Tuning a minibinder against a molybdopterin synthase sulfur carrier subunit

The starting design is a 78-residue minibinder that rests two helices and a loop against its target, the sulfur carrier subunit of bacterial molybdopterin synthase. Nothing here has been tested at the bench, and all structures and effects on binding are computed predictions.

Target sequence: MIRILYFAKLVDLLGCSSEDVDPPPAVADVAGLLAWLRERGPRWARILQSDAVKVTVNKSFADPGTQVRDGDEVAIVSVGI

Starting design: NNKKKRRKDFKRLIKFAKDVVKKAAKKIKKGGSGLSLASVENFIRKLFKAQAEANPVISVAEIDKEKDKTLRLFRRLL

In silico complex, binder last:
Amino acid sequence: MIRILYFAKLVDLLGCSSEDVDPPPAVADVAGLLAWLRERGPRWARILQSDAVKVTVNKSFADPGTQVRDGDEVAIVSVGI
Amino acid sequence: NNKKKRRKDFKRLIKFAKDVVKKAAKKIKKGGSGLSLASVENFIRKLFKAQAEANPVISVAEIDKEKDKTLRLFRRLL
Repeated sequence: MIRILYFAKLVDLLGCSSEDVDPPPAVADVAGLLAWLRERGPRWARILQSDAVKVTVNKSFADPGTQVRDGDEVAIVSVGI
Repeated sequence: NNKKKRRKDFKRLIKFAKDVVKKAAKKIKKGGSGLSLASVENFIRKLFKAQAEANPVISVAEIDKEKDKTLRLFRRLL
């Protein structure tokens, strides 16, 4: 289970401030997690573009290839919208 | 109810920002992280600016005060 935190305008745009998710095993890094979240619908796909957000894993800045594991905290912050 | 939610969101952001700068300071002091003081401070400024734009209940003055406190904490930890 991974905990996702959303901040600032993402809370209103996505309709939640945090959630716990259990992504499929193929989701192994930040890029995969964002892609999986974008599958939820057009709003998610538009908002969670990789060049529009900054991501932390366990309070450290992360890259698209940074691994995400069970028990991790992932924060998503809009930087360009 | 909306005011309570907006205050909770702001407090959560402050805690997150402090945790991020604490970890960033530790990495910078270790050296070789590729993480710069300027890039961390820019992230903190953007984070609090985004909060001000999204949150009509919390005054700009209160948001700027917490941003400055976070930036001072970061500098102190270095």

Binder helix 1 runs from target D12, past the strand bearing F7, to the target's N58–F61 loop. Along it, binder R6 pairs with target D12, R12 and L13 lie against target F7, and F16 sits among target F7, T56, K59 and A75. Binder D19, V20 and K23 gather around target K59. The binder's loop places L35 on target F61, while its second helix brings F43 and L47 onto target V77.

Each trial mutates the running best, initially this design, and is compared with it. Mutations always refer to the binder.

Trial 1. R6K alters the helix 1 residue that forms a salt bridge with target D12, and A50Q replaces a helix 2 alanine that grazes target A8. The calculation favors the pair, which becomes the running best. K6 keeps the salt bridge, while Q50 reaches target S78 and hydrogen-bonds to its backbone. That added contact is a plausible source of the gain, although the two mutations are not separated.

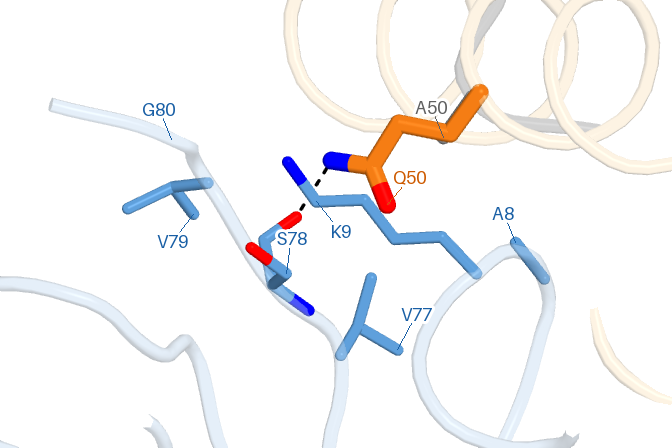
A50Q near target A8, S78 and V79, with the old side chain gray, the new one orange and target residues blue. Dashes in these pictures mark polar contacts in a single prediction; the description keeps to bonds found in a majority of the models.

Trial 2. V20Y enlarges a helix 1 valine lying against target K59 and F61, and L35F enlarges the loop leucine on target F61. The variant is strongly disfavored. Y20 retains the valine's partners, but F35 shifts to target S60, and binder D19 loses its salt bridge with target K59. Two aromatic rings probably crowd this part of the interface.

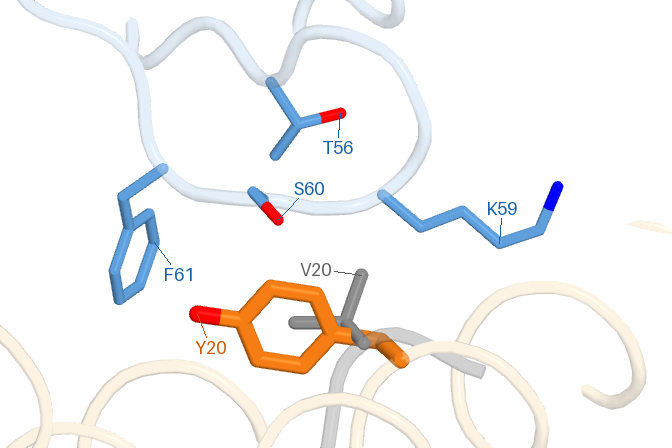
V20Y beside target K59, S60 and F61.

Trial 3. F16R replaces the ring nestled among target F7, T56, K59 and A75, and A54R replaces a helix 2 alanine touching target K9. The calculation disfavors this heavily. It finds no reliable placement for the binder, so new contacts cannot be read. Both arginines would bring positive charge near target lysines, and R16 would put it in a largely nonpolar site.

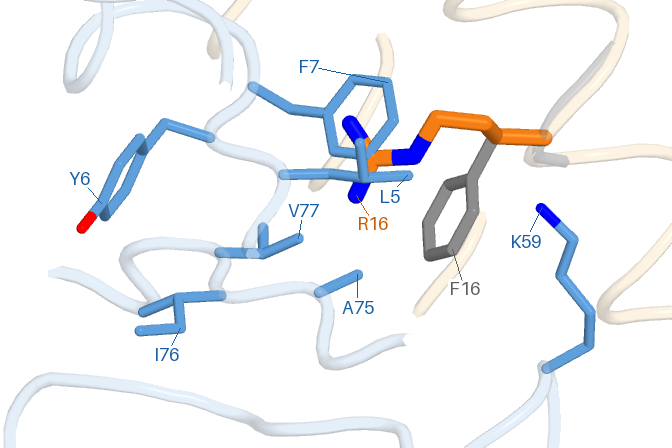
F16R, laid onto the earlier design's pose, with target F7, K59 and A75.

Trial 4. K5M changes a helix 1 lysine that brushes target V11, while F16L puts an aliphatic side chain in place of the ring on target F7, T56, K59 and A75. The result is disfavored. M5 has no stable partner, and L16 keeps only target F7 and A75. Binder L13 also leaves target F7, and R12 stops packing against target S17. Leucine seems too small to span the site.

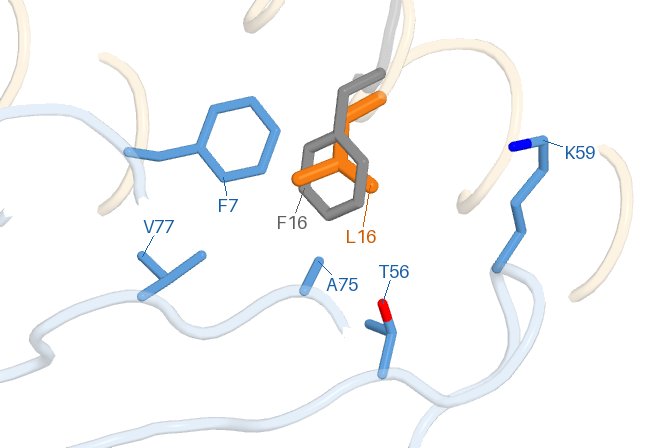
F16L among target F7, T56, K59 and A75.

Trial 5. R12W removes an arginine that lies against target F7 and S17 and hydrogen-bonds to the backbone at Y6 and S17. K27Y, farther along helix 1, removes a lysine hydrogen-bonded to target S60. This combination is strongly disfavored, and its pose is uncertain. Tryptophan cannot reproduce arginine's fan of hydrogen-bond donors, a likely cost, though the tyrosine may contribute.

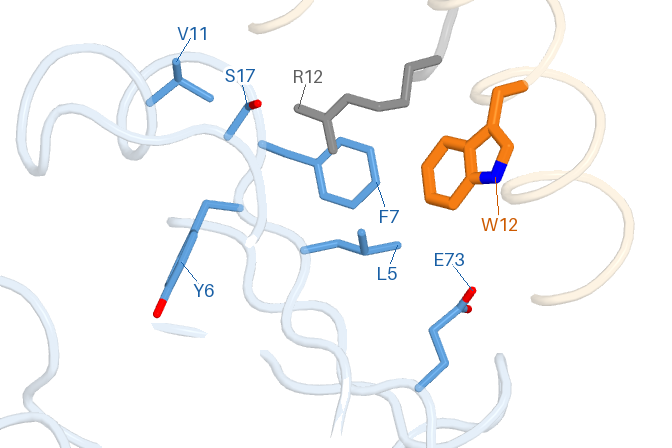
R12W near target Y6, F7 and S17.

Trial 6. D19E lengthens the acid paired with target K59, and V20T adds polarity to the valine touching target K59 and F61. The calculation disfavors the change. E19 preserves the salt bridge, but T20 touches only target F61, and binder K27 loses its hydrogen bond to target S60. A hydroxyl may be a poor substitute for a methyl against the hydrocarbon stem of the target lysine.

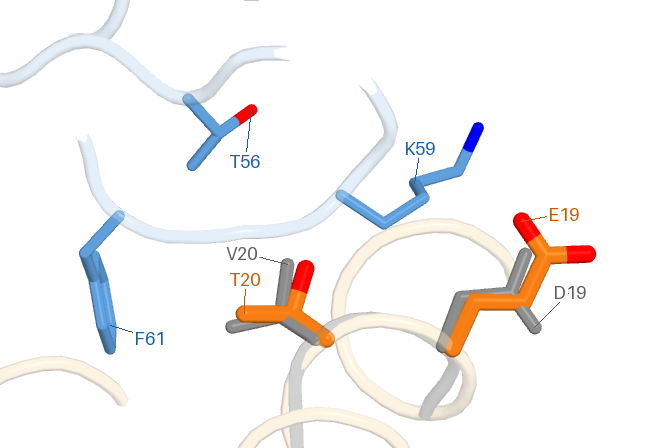
V20T and D19E with target T56, K59 and F61.

Trial 7. In helix 2, Q50Y replaces the glutamine bonded to the backbone of target S78, and Q51I replaces one that skims target A8. The pair is disfavored by a wide margin. Y50 rests on target V79 without the hydrogen bond, I51 settles against target A8, and binder F43 loses target V77. The new hydrophobic contacts may come at the price of displacing the helix.

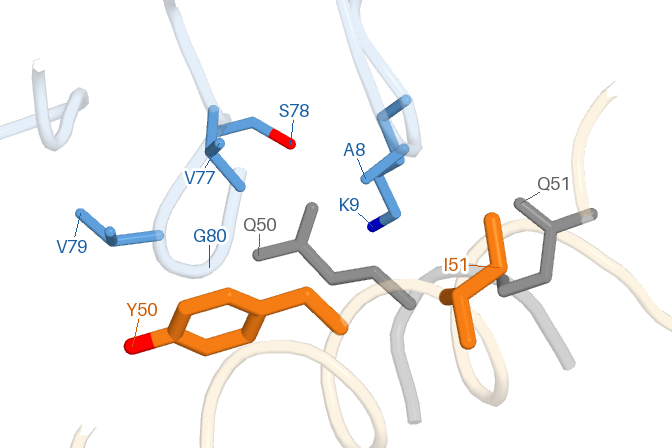
Q50Y and Q51I near target A8, V77, S78 and V79.

Trial 8. F16A strips away the ring that meets target F7, T56, K59 and A75, and Q51N shortens the glutamine at the edge of target A8. The calculation strongly disfavors the variant and cannot place it with confidence. Since Q51 makes so little contact, the cavity left at position 16 is the likelier cause.

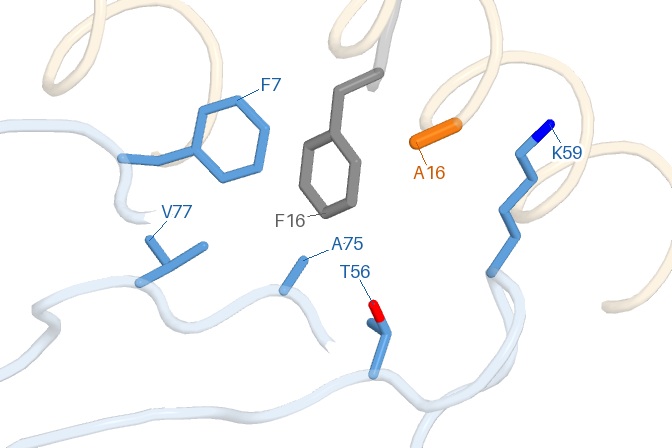
F16A with target F7, T56, K59 and A75.

Trial 9. F16E puts an acid in the same site beside target F7 and A75, while D19Y removes the acid that pairs with target K59. These mutations are heavily disfavored, and no dependable pose emerges. Moving the negative charge would sacrifice both the ring's packing and an existing salt bridge, which the nearness of target K59 apparently cannot offset.

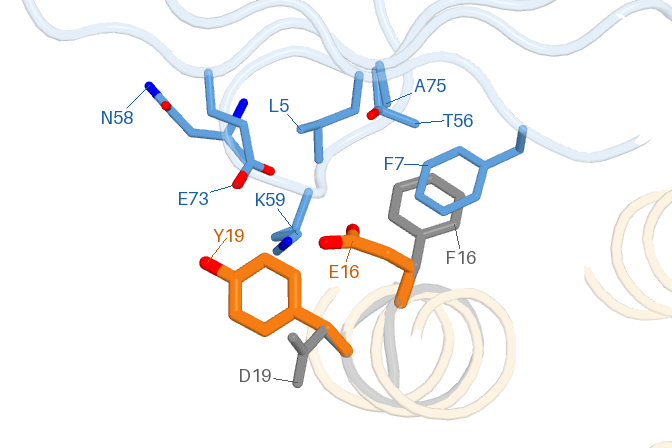
F16E and D19Y, laid onto the earlier design's pose, near target F7, K59 and A75.

Trial 10. A24S changes a helix 1 alanine with no lasting target contact, and Q51E makes the glutamine beside target A8 acidic. The calculation favors this variant, and it becomes the running best. S24 only brushes target F61, and E51 remains marginal at target A8, so the contacts do not explain the gain. Longer-range attraction between E51 and target K9 is one conjecture.

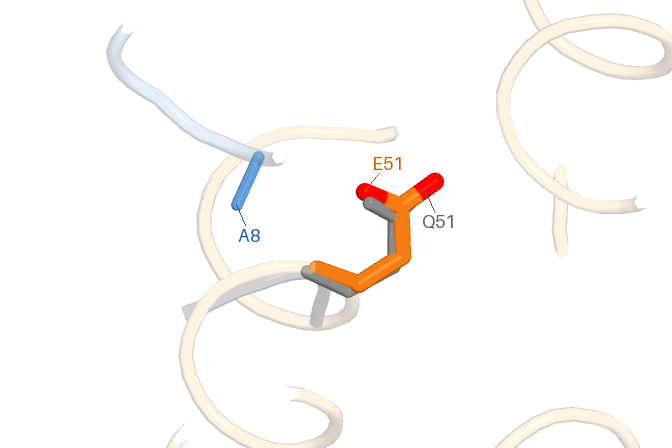
Q51E beside target A8.

Trial 11. K27E reverses the charge of a lysine that now only grazes target S60, and K30A trims a helix 1 lysine with no regular partner. The calculation is indifferent, so neither is kept. E27 hydrogen-bonds to target S60, A30 stays clear of the target, and binder V20 slips off target K59. An exposed hydrogen bond may be worth little because water competes for it.

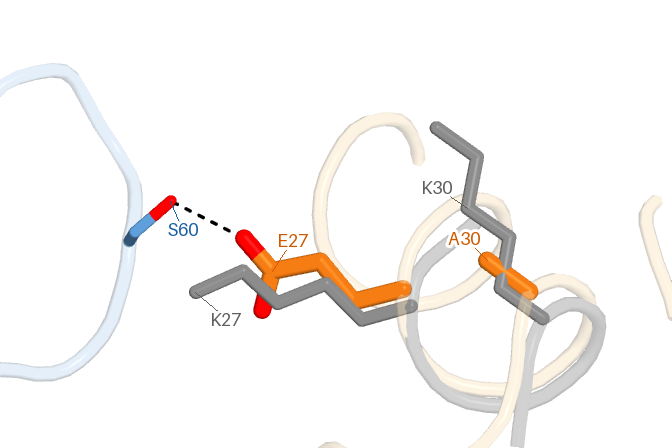
K27E and K30A with target S60.

Trial 12. K27E, at the lysine skimming target S60, is now paired with K46L, at a helix 2 lysine just reaching target V79. The pair is neither favored nor disfavored, and the running best stands. E27 again bonds to target S60, and L46 lies against target V79. Both contacts are chemically reasonable but seem too peripheral to matter.

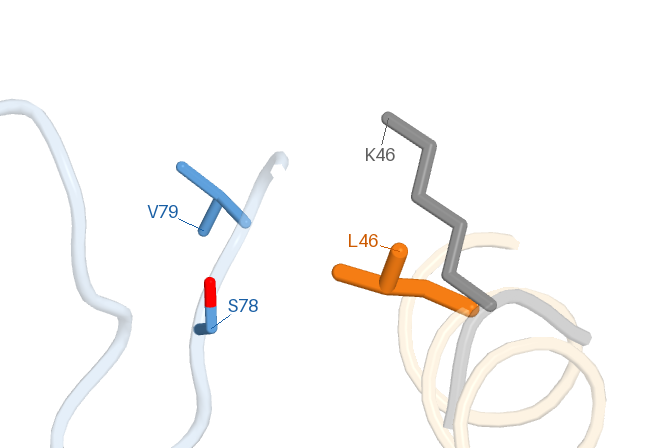
K46L near target S78 and V79.

Trial 13. L35V shortens the loop leucine on target F61, and V40T changes a helix 2 valine in faint contact with the same ring. The calculation sees no real difference, and the pair is not adopted. V35 still lies on target F61, while T40 remains at its edge. A smaller aliphatic residue appears sufficient at position 35.

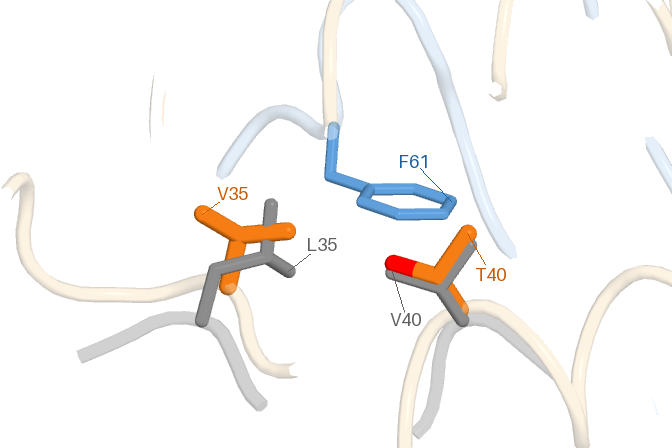
L35V and V40T around target F61.

Trial 14. F43V shrinks the helix 2 ring spanning target K54, F61 and V77, while A54L enlarges the binder alanine on target K9. The variant is disfavored. V43 reaches only target F61, and L54 stays on target K9. Elsewhere, binder F16 gains target V77, V40 closes on target F61, and K46 bonds to the backbone of target V79. However, binder L13 leaves target F7, D19 loses its salt bridge, and Q50 no longer packs against target S78. The binder seems to resettle without making up for the missing ring.

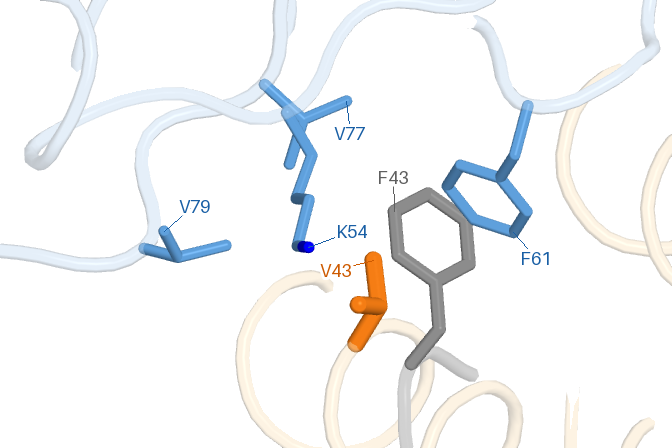
F43V with target K54, F61 and V77.

Trial 15. R12M replaces the arginine bonded to the backbone of target Y6 and S17, and F43S replaces the ring on target K54, F61 and V77. The calculation disfavors this sharply. M12 merely grazes target F7, S43 retains only target F61, and binder L35 loses that ring. Methionine offers no hydrogen-bond donors and serine little packing surface, so both helices probably lose an anchor.

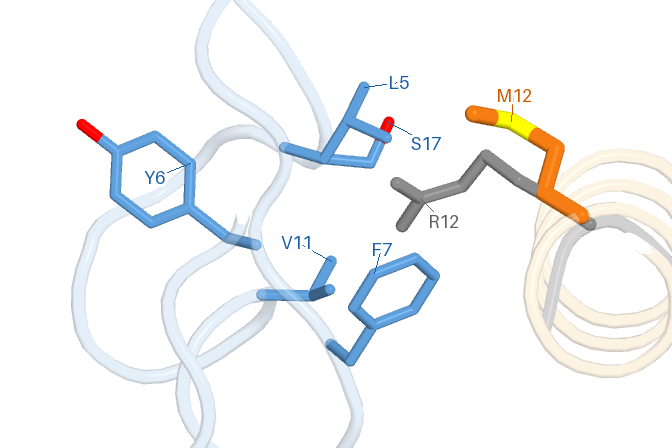
R12M near target Y6, F7 and S17.

Trial 16. F16Y adds a hydroxyl to the ring among target F7, T56, K59 and A75, while Q50A gives up the glutamine bonded to target S78. The outcome is essentially unchanged, and the running best remains. Y16 keeps all the ring's partners and hydrogen-bonds to target T56, whereas A50 only brushes target A8. A gain and a loss may cancel, or both may be small.

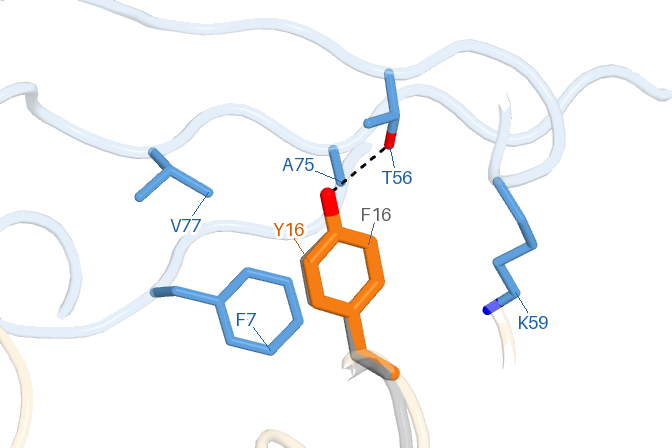
F16Y among target F7, T56, K59 and A75.

Trial 17. K5R changes a lysine in light contact with target V11 and S17, alongside K27E at the lysine near target S60. The calculation shows no preference, so neither mutation is carried forward. R5 forms a salt bridge with target D12 and E27 bonds to target S60, but binder F16 loses target T56. With binder K6 already paired to target D12, another positive charge may add little.

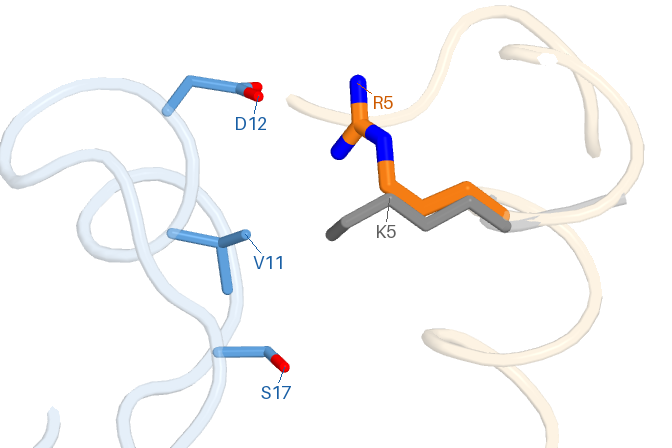
K5R with target V11, D12 and S17.

The best design overall is that of trial 10, carrying R6K, A24S, A50Q and Q51E. The calculation strongly favors it over the start and places its interface with confidence.

Final design: NNKKKKRKDFKRLIKFAKDVVKKSAKKIKKGGSGLSLASVENFIRKLFKQEAEANPVISVAEIDKEKDKTLRLFRRLL

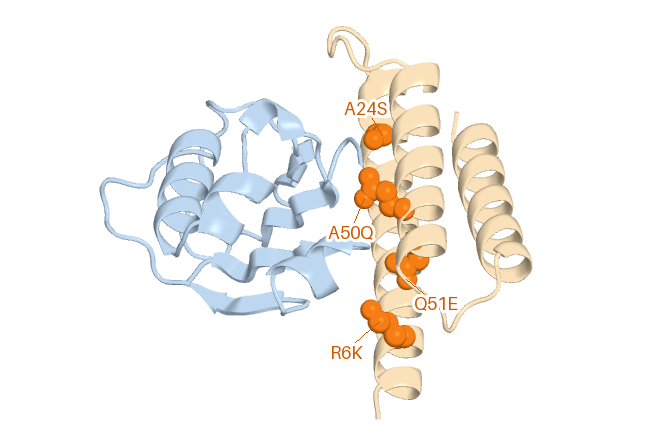
The whole final complex, with the target pale blue, the binder pale orange and side chains that differ from the start as orange spheres.

Because mutations come in pairs, the lessons for single positions are inferences. The predictions favor an aromatic ring at binder position 16, between target F7, T56, K59 and A75, with tyrosine apparently tolerated as well as phenylalanine. They also favor phenylalanine at 43, bridging target K54, F61 and V77, and arginine at 12, bonded to the backbone of target Y6 and S17.

Around these anchors, the favored design has an acid at 19 for target K59, a positive charge at 6 for target D12, and modest aliphatic side chains at 20 and 35 against target F61. Leucines at 13 and 47, never varied, cover target F7 and V77. Glutamine at 50, serine at 24 and glutamate at 51 accompany the gains, though their separate shares are unknown.

The predictions argue against small or charged residues at 16, shrinking 43, replacing the arginine at 12 with a hydrophobic residue, and adding bulk at both 20 and 35 or hydrophobic groups at both 50 and 51. Extra contacts at the rim, through positions 5, 27 and 46, bring no clear predicted benefit.